Designing an antibody Fv against a DUF3240 domain-containing protein

The target was a DUF3240 domain-containing protein from Gammaproteobacteria: MRTLLMINIPPTLEEDMVDYLLALDDVDGFTTFAVNGHGEGSYANVAEQVSGHRRRIHFEVLVEPGTVGTVIAGLANQVGKGIHYWYLPVSGFGQT

The starting Fv, with VH and VL each numbered sequentially, was: VH: EVKLEESGGGLVQPGGSMKLSCVASRFTRLGPRINWVRQSPEKGLEWVAQIKSHFYGYATHYAESVKGRFTISRDDSKSSVYLQMNNLRAEDTGIYYCTGFMWSNWGQGTLVTVSA VL: DIVMTQAAPSVPVTPGESVSISCRSSKSSDDDNGNILEYWFLQRPGQSPQLLIYRVSYRHSGVPDRFSGSGSGTAFTLRISRVEAEDVGVYYCMQRLGSTITFGAGTKLELK

This is the structural model for those sequences.
Amino acid sequence: MRTLLMINIPPTLEEDMVDYLLALDDVDGFTTFAVNGHGEGSYANVAEQVSGHRRRIHFEVLVEPGTVGTVIAGLANQVGKGIHYWYLPVSGFGQT
Amino acid sequence: EVKLEESGGGLVQPGGSMKLSCVASRFTRLGPRINWVRQSPEKGLEWVAQIKSHFYGYATHYAESVKGRFTISRDDSKSSVYLQMNNLRAEDTGIYYCTGFMWSNWGQGTLVTVSA
Amino acid sequence: DIVMTQAAPSVPVTPGESVSISCRSSKSSDDDNGNILEYWFLQRPGQSPQLLIYRVSYRHSGVPDRFSGSGSGTAFTLRISRVEAEDVGVYYCMQRLGSTITFGAGTKLELK
Repeated sequence: MRTLLMINIPPTLEEDMVDYLLALDDVDGFTTFAVNGHGEGSYANVAEQVSGHRRRIHFEVLVEPGTVGTVIAGLANQVGKGIHYWYLPVSGFGQT
Repeated sequence: EVKLEESGGGLVQPGGSMKLSCVASRFTRLGPRINWVRQSPEKGLEWVAQIKSHFYGYATHYAESVKGRFTISRDDSKSSVYLQMNNLRAEDTGIYYCTGFMWSNWGQGTLVTVSA
Repeated sequence: DIVMTQAAPSVPVTPGESVSISCRSSKSSDDDNGNILEYWFLQRPGQSPQLLIYRVSYRHSGVPDRFSGSGSGTAFTLRISRVEAEDVGVYYCMQRLGSTITFGAGTKLELK
């Protein structure tokens, strides 16, 4: 069926991640949204130092299960560091 | 493997206009970010303009030295990026390259000469 | 606004020698995850620029291992061990921060 691949990245890598995903034949599309991350790590700028949370970009990529490994394998080398990912099987999907 | 090819350069007088083209060898519906970079003996490599993918609404960005005079555009159905150059100046003289795919692919360049 | 400074406009070298080319940025692009968007390019005579190093220290595919990049903050170095005749050309550093993209002025490597 399909797998929802969730990828969370530093904002500086957003456009490189988009270019990376666009180059993969088995990725049809993805959705992004800006989020605030809470947890370990240093803050990147004064706004994050004041607010106490880090700006991150979240990617949702709906792929065939066999594609997950291909996407993950290239993240560190092709895109960068500080990337977190996880994935879930989906019960179904559709389009009108 | 994608190859880029620039065209449209030539001789032009100051104040003139010229349009450059950059064509990718592989057809694709979703093109990546593409940059124009120019080169002169005096300044070496100088970034000129960027156009982003359709995911960013084809947003454009320009070096300060060309803002208001140059316009970058793209047609993904033709795997092409364009640079419209208006009100050209002698300092715009150089070899113009298109480059993309995270700076890994560069075309052969097209020469633009702005001379009275 | 980023200024990229390559202090040496030219470096004469004898084949087999090792050399280092320096580049400084006026502003860091470090995102505190270790992602510094700094690049090195080689332009051989009569050719287009080619990517050598990306993100400070990653060697692009097909680039010989005698080329290595290093640096942190705002100071970057390209090292070329055992220089060969084919390494002649102009070396450019570049840094990007968001949509701001700035090249150094270049350092010409010449055989002596």

All structures and binding changes below were predicted by computation, and none was checked by experiment.

1. For the VH S53D + VH F55E + VL N33F mutant, binding was expected to be weaker than the starting design's. In CDR-H2, VH Phe55 had rested on target Val18 and Phe30, whereas glutamate reached only Leu22, suggesting that a charge suited this hydrophobic patch poorly. VL Phe33 added contact with target Arg54, but VH Arg33 and Tyr56 lost hydrogen bonds to target Asp19 and Glu14. The starting design was kept.

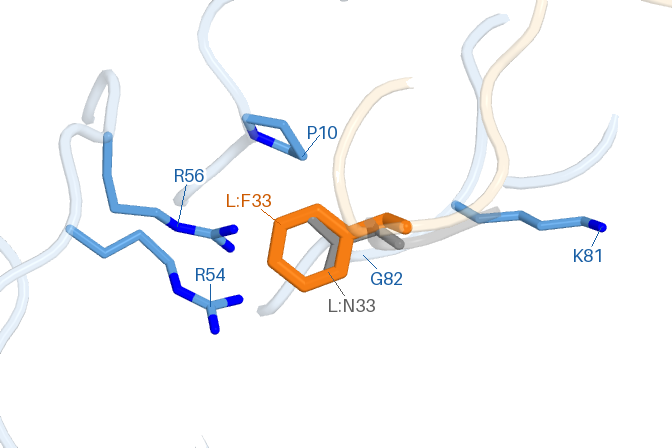
VL N33F is shown near target Pro10, Arg54 and Gly82, with the old side chain gray, the new one orange and target residues blue. In every panel, a dashed line is a polar contact in that particular model; the text counts only contacts that most of the models share.

2. The takeaway for VL D32S + VL Y54F + VL R96K was that predicted binding held steady. VL Ser32 still touched target Ala44, and framework residue VL Phe54 traded hydrogen bonds to target Asn77 for packing against Asn77 and Gln78. VL Lys96 moved its salt bridge from target Asp16 to Glu15, so similar chemistry may have supplied substitute contacts. The edits were not retained.

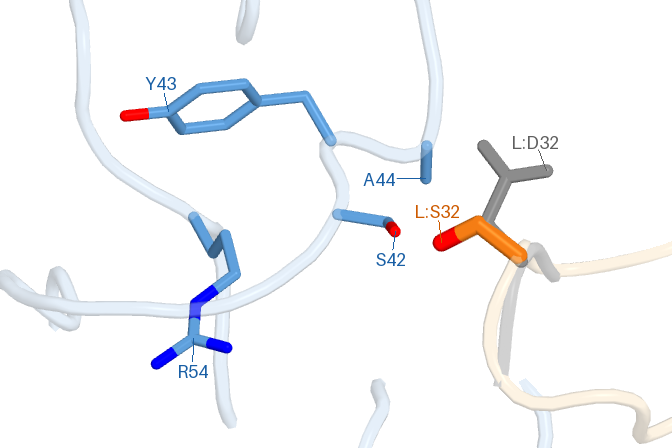
VL D32S is shown near target Ser42, Tyr43 and Ala44.

3. The VH P32R + VH R33E + VL D31G mutant was predicted to bind far worse, and it could not be placed reliably on the target. In CDR-H1, VH Arg33 had formed salt bridges with target Glu15, Asp16 and Asp19, an acidic cluster that would probably repel glutamate. However, VH Pro32 had touched target Asp19 and VL Asp31 had hydrogen-bonded to target Thr12, so their replacement could also have mattered.

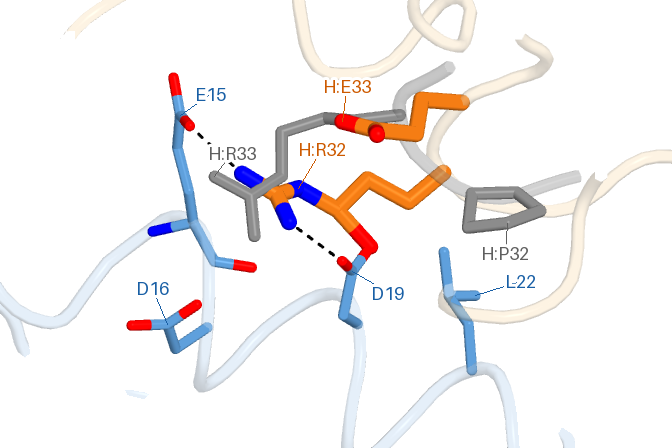
VH P32R + VH R33E is shown near target Glu15, Asp16, Asp19 and Leu22.

4. With VH F55Y + VL N35D + VL L37Y adopted, the target was expected to be held more tightly. VH Tyr55 kept a ring against target Val18 and Phe30 and also reached Leu22. VL Asp35 retained the hydrogen bond to the target's Lys81 backbone but packed less, and VL Tyr37 only grazed the surface. Elsewhere, VH Arg33 gained a hydrogen bond to the target's Glu15 backbone. No edit could be credited alone, and all were carried forward as the best design so far.

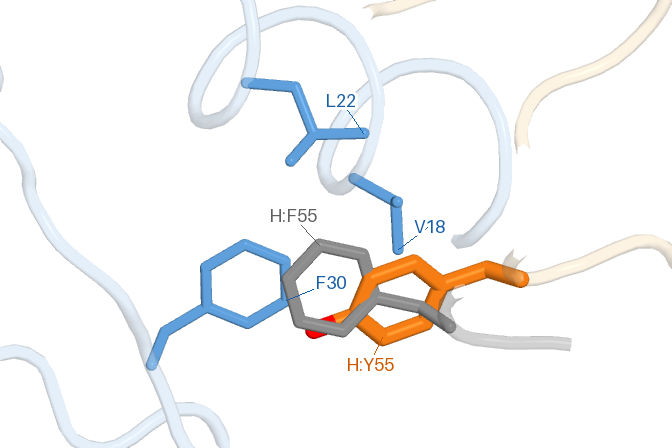
VH F55Y is shown near target Val18, Leu22 and Phe30.

5. For VH F101L + VL D31K + VL N33S, expected binding was weaker than that of the best design so far. In CDR-H3, VH Phe101 had lain against target Asp19 and Tyr20, while leucine merely brushed Ala23, perhaps lacking the ring's reach. VL Ser33 gave up contacts with target Pro10 and Lys81, and VL Lys31 found no lasting partner.

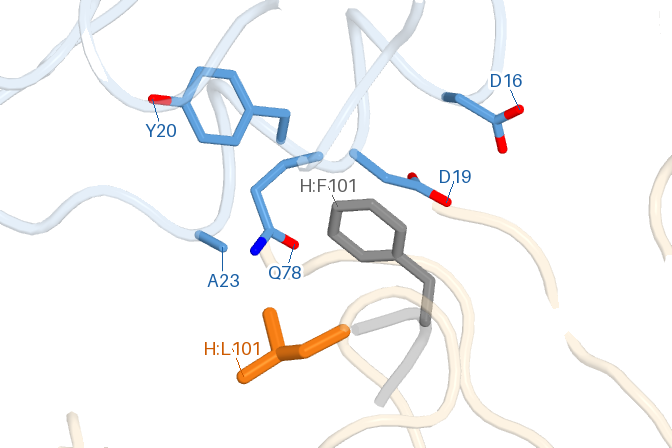
VH F101L is shown near target Asp19, Tyr20 and Ala23.

6. The takeaway for VH Y56F + VH F101Y + VL N33Y was that predicted binding improved. In CDR-L1, VL Tyr33 lay against target Pro10, Lys81 and Gly82 and hydrogen-bonded to Arg56. VH Phe56 lost a hydrogen bond but added target Glu14 to its contacts with Glu15 and Val18, while VH Tyr101 extended to target Ala23. Broader aromatic packing was a plausible shared cause, and this became the best design so far.

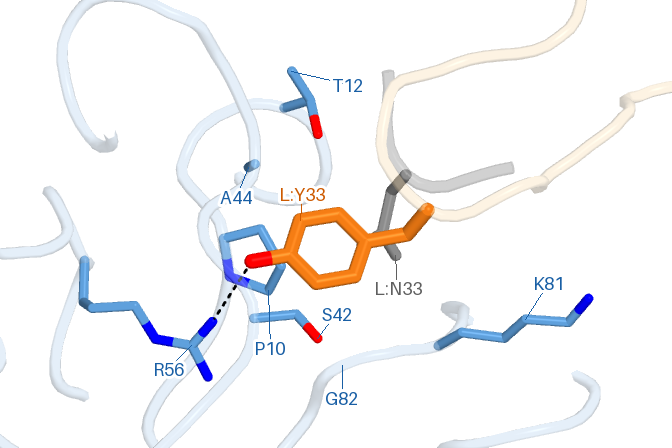
VL N33Y is shown near target Pro10, Arg56, Lys81 and Gly82.

7. The VH F56M + VL D35L mutant bound the target worse in the predictions. VH Met56 lost the ring's contact with target Val18. VL Leu35, whose side chain cannot form hydrogen bonds, left the target's Lys81 backbone and lay against Leu13. The whole Fv also shifted, making the two effects hard to separate.

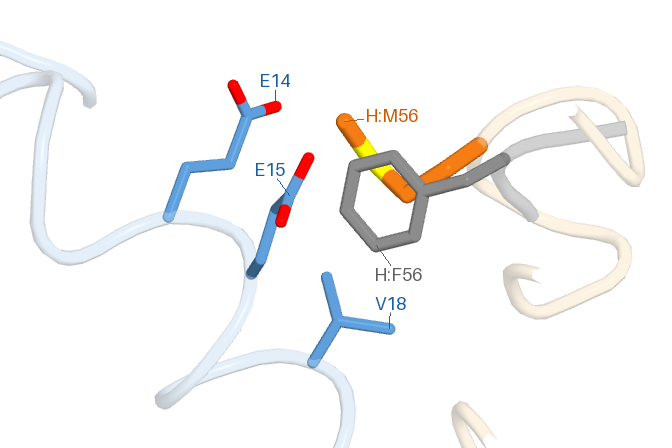
VH F56M is shown near target Glu14, Glu15 and Val18.

8. With VH Y55F + VL D32S + VL Y33S adopted, the target was expected to be held about equally tightly. VH Phe55 still covered target Val18 and Phe30 and added Leu22, while both VL serines only skimmed the target. The contacts of VL Tyr33 therefore seemed dispensable here, unless another edit offset their loss. The best design so far stayed unchanged.

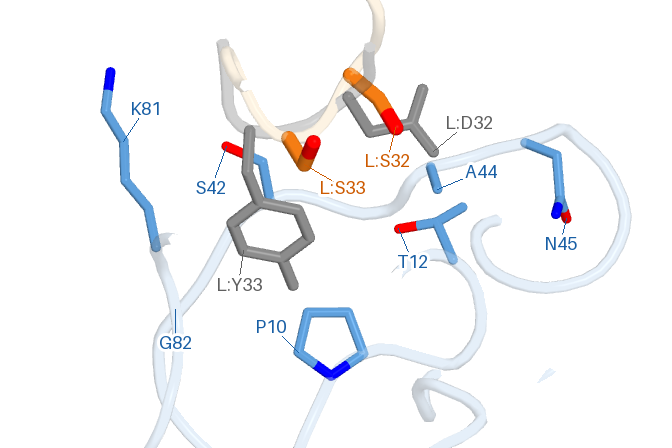
VL D32S + VL Y33S is shown near target Pro10, Ala44 and Lys81.

9. For VH H54A + VL G98E, binding was expected to be stronger than that of the best design so far. Neither position, in CDR-H2 and CDR-L3 respectively, touched the target consistently before or after, so direct contacts did not explain the gain. Neighboring VH Tyr55 did gain a hydrogen bond to target Glu14 and packing against Glu14 and Thr32, possibly because its loop settled differently. Both edits were carried forward.

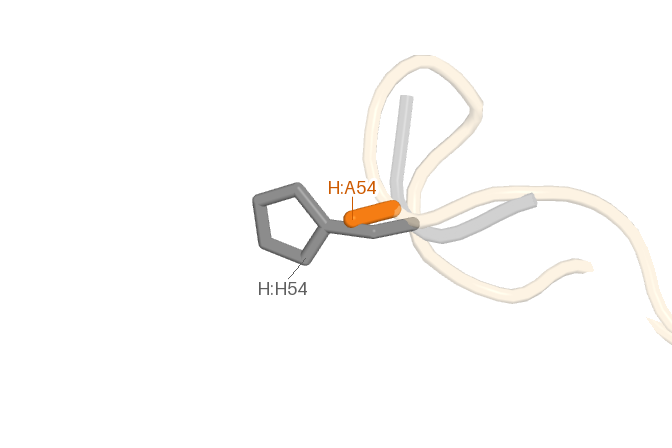
VH H54A is shown, with no target residue close enough to draw.

10. The takeaway for VH Y55G + VL R55Y + VL Y58K was that predicted binding deteriorated sharply, and no dependable bound arrangement emerged. Glycine removed the VH ring that had spanned target Glu14, Val18, Phe30 and Thr32. In CDR-L2, VL Arg55 had hydrogen-bonded to the target's Val79 backbone, and VL Tyr58 had rested on target Asn77. Disturbing both regions at once may have left too little support.

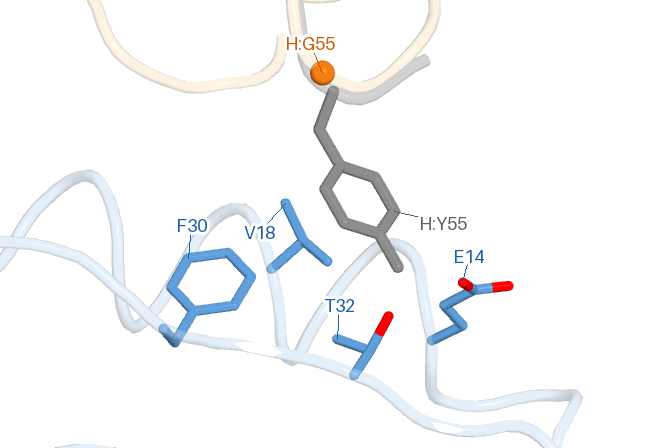
VH Y55G is laid onto the earlier design's pose near target Glu14, Val18, Phe30 and Thr32.

11. The VH P32G + VH Y55W + VL Y54Q mutant was predicted to bind worse. VH Pro32 had fitted against target Asp19, Leu22 and Ala23, which glycine largely vacated. VH Trp55 kept hydrophobic packing but lost tyrosine's hydrogen bonds to target Glu14 and Thr32. VL Gln54 exchanged contact with target Asn77 for a hydrogen bond to Gln78, apparently without making up the difference.

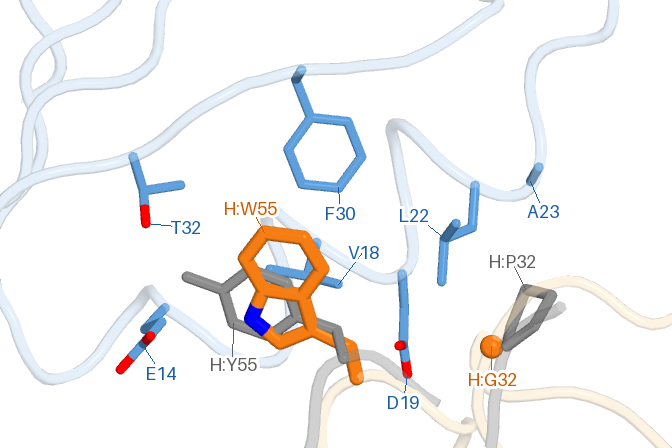
VH P32G + VH Y55W is shown near target Glu14, Val18, Asp19, Leu22 and Phe30.

12. With VH P32M + VL D31S + VL R96H adopted, the target was expected to be held more weakly. VH Met32 touched target Asp19 but not Leu22 or Ala23, suggesting that proline's compact, rigid shape mattered more than hydrophobicity. VL His96, shorter than arginine and usually uncharged, lost the salt bridge to target Asp16. VL position 31 remained marginal.

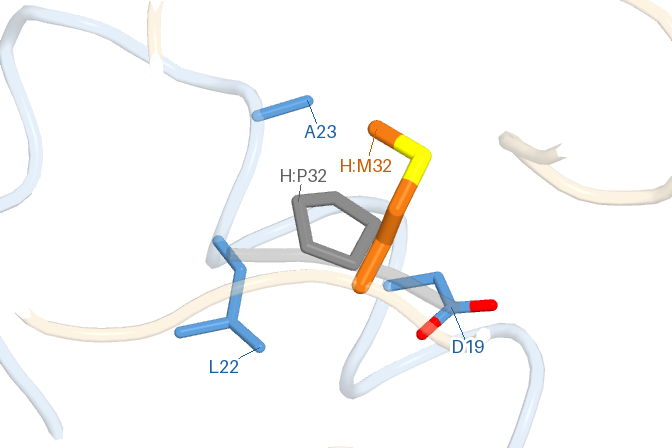
VH P32M is shown near target Asp19, Leu22 and Ala23.

13. For VH G31V + VL Y54R + VL Y58Q, expected binding was far weaker than that of the best design so far. Both VL tyrosines had leaned on target Asn77, whereas VL Arg54 hydrogen-bonded to its backbone and VL Gln58 hardly reached it. VH Val31 made no lasting contact, but replacing glycine may have strained CDR-H1, since VH Pro32 left target Leu22 and VH Arg33 lost its backbone hydrogen bond to target Asp19.

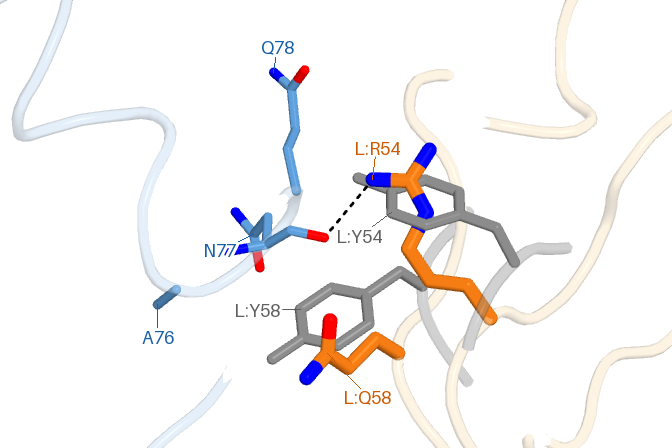
VL Y54R + VL Y58Q is shown near target Ala76, Asn77 and Gln78.

14. The takeaway for VH F56W + VL Y33E + VL R55V was that predicted binding deteriorated greatly. The bulkier VH Trp56 missed target Val18, VL Val55 lost the hydrogen bond to the target's Val79 backbone, and VL Glu33 only grazed target Lys81. Because serine at VL 33 had been tolerated in mutant 8, losing that tyrosine's contacts was probably not the whole explanation.

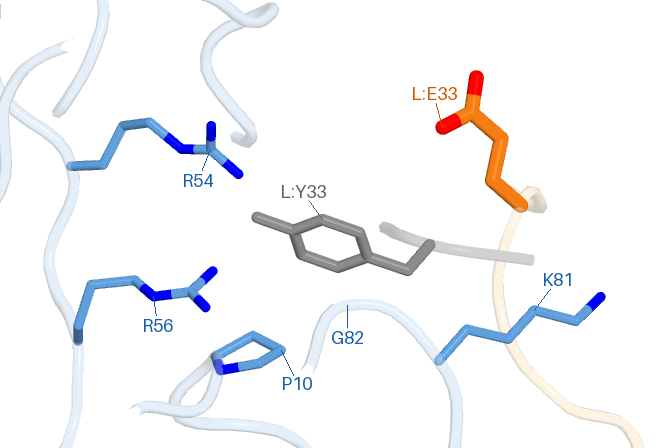
VL Y33E is shown near target Pro10, Arg56, Lys81 and Gly82.

15. The VH Y101G + VL D35S + VL Y37F mutant bound worse in the predictions. VH Gly101 had no ring to lay against target Asp19 and Tyr20, and VL Ser35, perhaps too short, lost the hydrogen bond to the target's Lys81 backbone. New packing by VL Phe37 against target Thr12 and Leu13 apparently did not compensate.

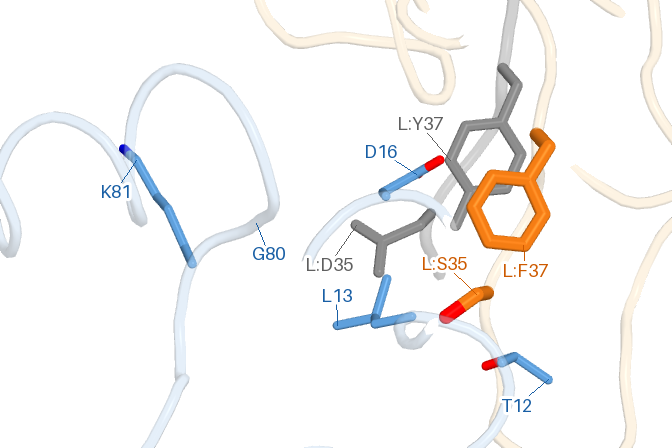
VL D35S + VL Y37F is shown near target Thr12, Leu13, Gly80 and Lys81.

16. With VH Y55N + VH F56S adopted, the target was expected to be held far more weakly. VH Asn55 touched target Val18 and Leu22 but gave up Glu14, Phe30 and Thr32, while VH Ser56 scarcely reached target Glu15. VH Arg33 also lost its salt bridge to that glutamate. As nothing else was edited, this was the clearest evidence that the CDR-H2 aromatic pair supported the interface.

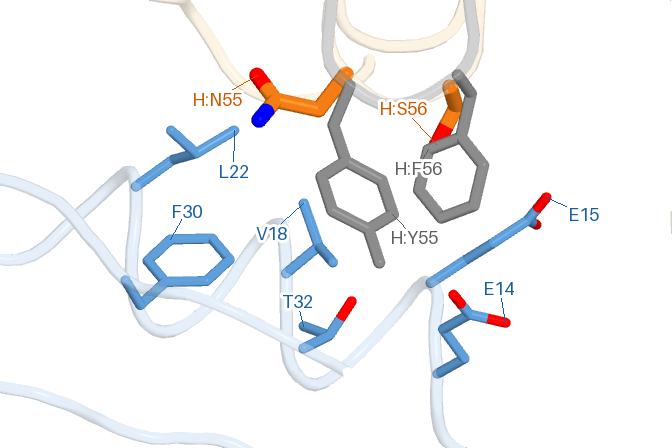
VH Y55N + VH F56S is shown near target Glu14, Glu15, Val18, Phe30 and Thr32.

The overall best was mutant 9, predicted to bind far better than the start, with a confidently modelled interface. It carried VH H54A + F55Y + Y56F + F101Y and VL N33Y + N35D + L37Y + G98E.

Its sequence was: VH: EVKLEESGGGLVQPGGSMKLSCVASRFTRLGPRINWVRQSPEKGLEWVAQIKSAYFGYATHYAESVKGRFTISRDDSKSSVYLQMNNLRAEDTGIYYCTGYMWSNWGQGTLVTVSA VL: DIVMTQAAPSVPVTPGESVSISCRSSKSSDDDYGDIYEYWFLQRPGQSPQLLIYRVSYRHSGVPDRFSGSGSGTAFTLRISRVEAEDVGVYYCMQRLESTITFGAGTKLELK

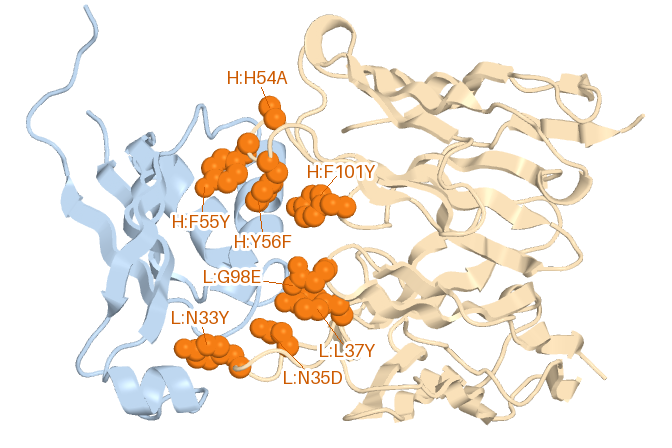
The final complex is shown with the target pale blue, the binder pale orange and side chains differing from the start as orange spheres.

Since edits always came in groups, preferences at single positions remained inferences. Against the target's acidic helix, the predictions favored positive charge: VH Arg33 facing Glu15, Asp16 and Asp19, supported by VH Lys52 and VL Arg96. Around these they favored rings, with tyrosine or phenylalanine at VH 55 over target Val18 and Phe30, at VH 56 over target Glu15 and Val18, and at VH 101 over target Asp19 and Tyr20. Proline at VH 32 suited target Leu22 and Ala23.

Along the target's loop from Asn77 to Gly82, the predictions favored aromatic residues at VL 54 and 58, and hydrogen bonds from VL Arg55 and Asp35 to the target backbone. VL Tyr33 fitted well but appeared replaceable. The predictions disfavored combinations that put acids at VH 33 or 55, replaced VH Gly31 or Pro32, or exchanged the key VH rings for small residues, aliphatic chains or, in CDR-H2, tryptophan.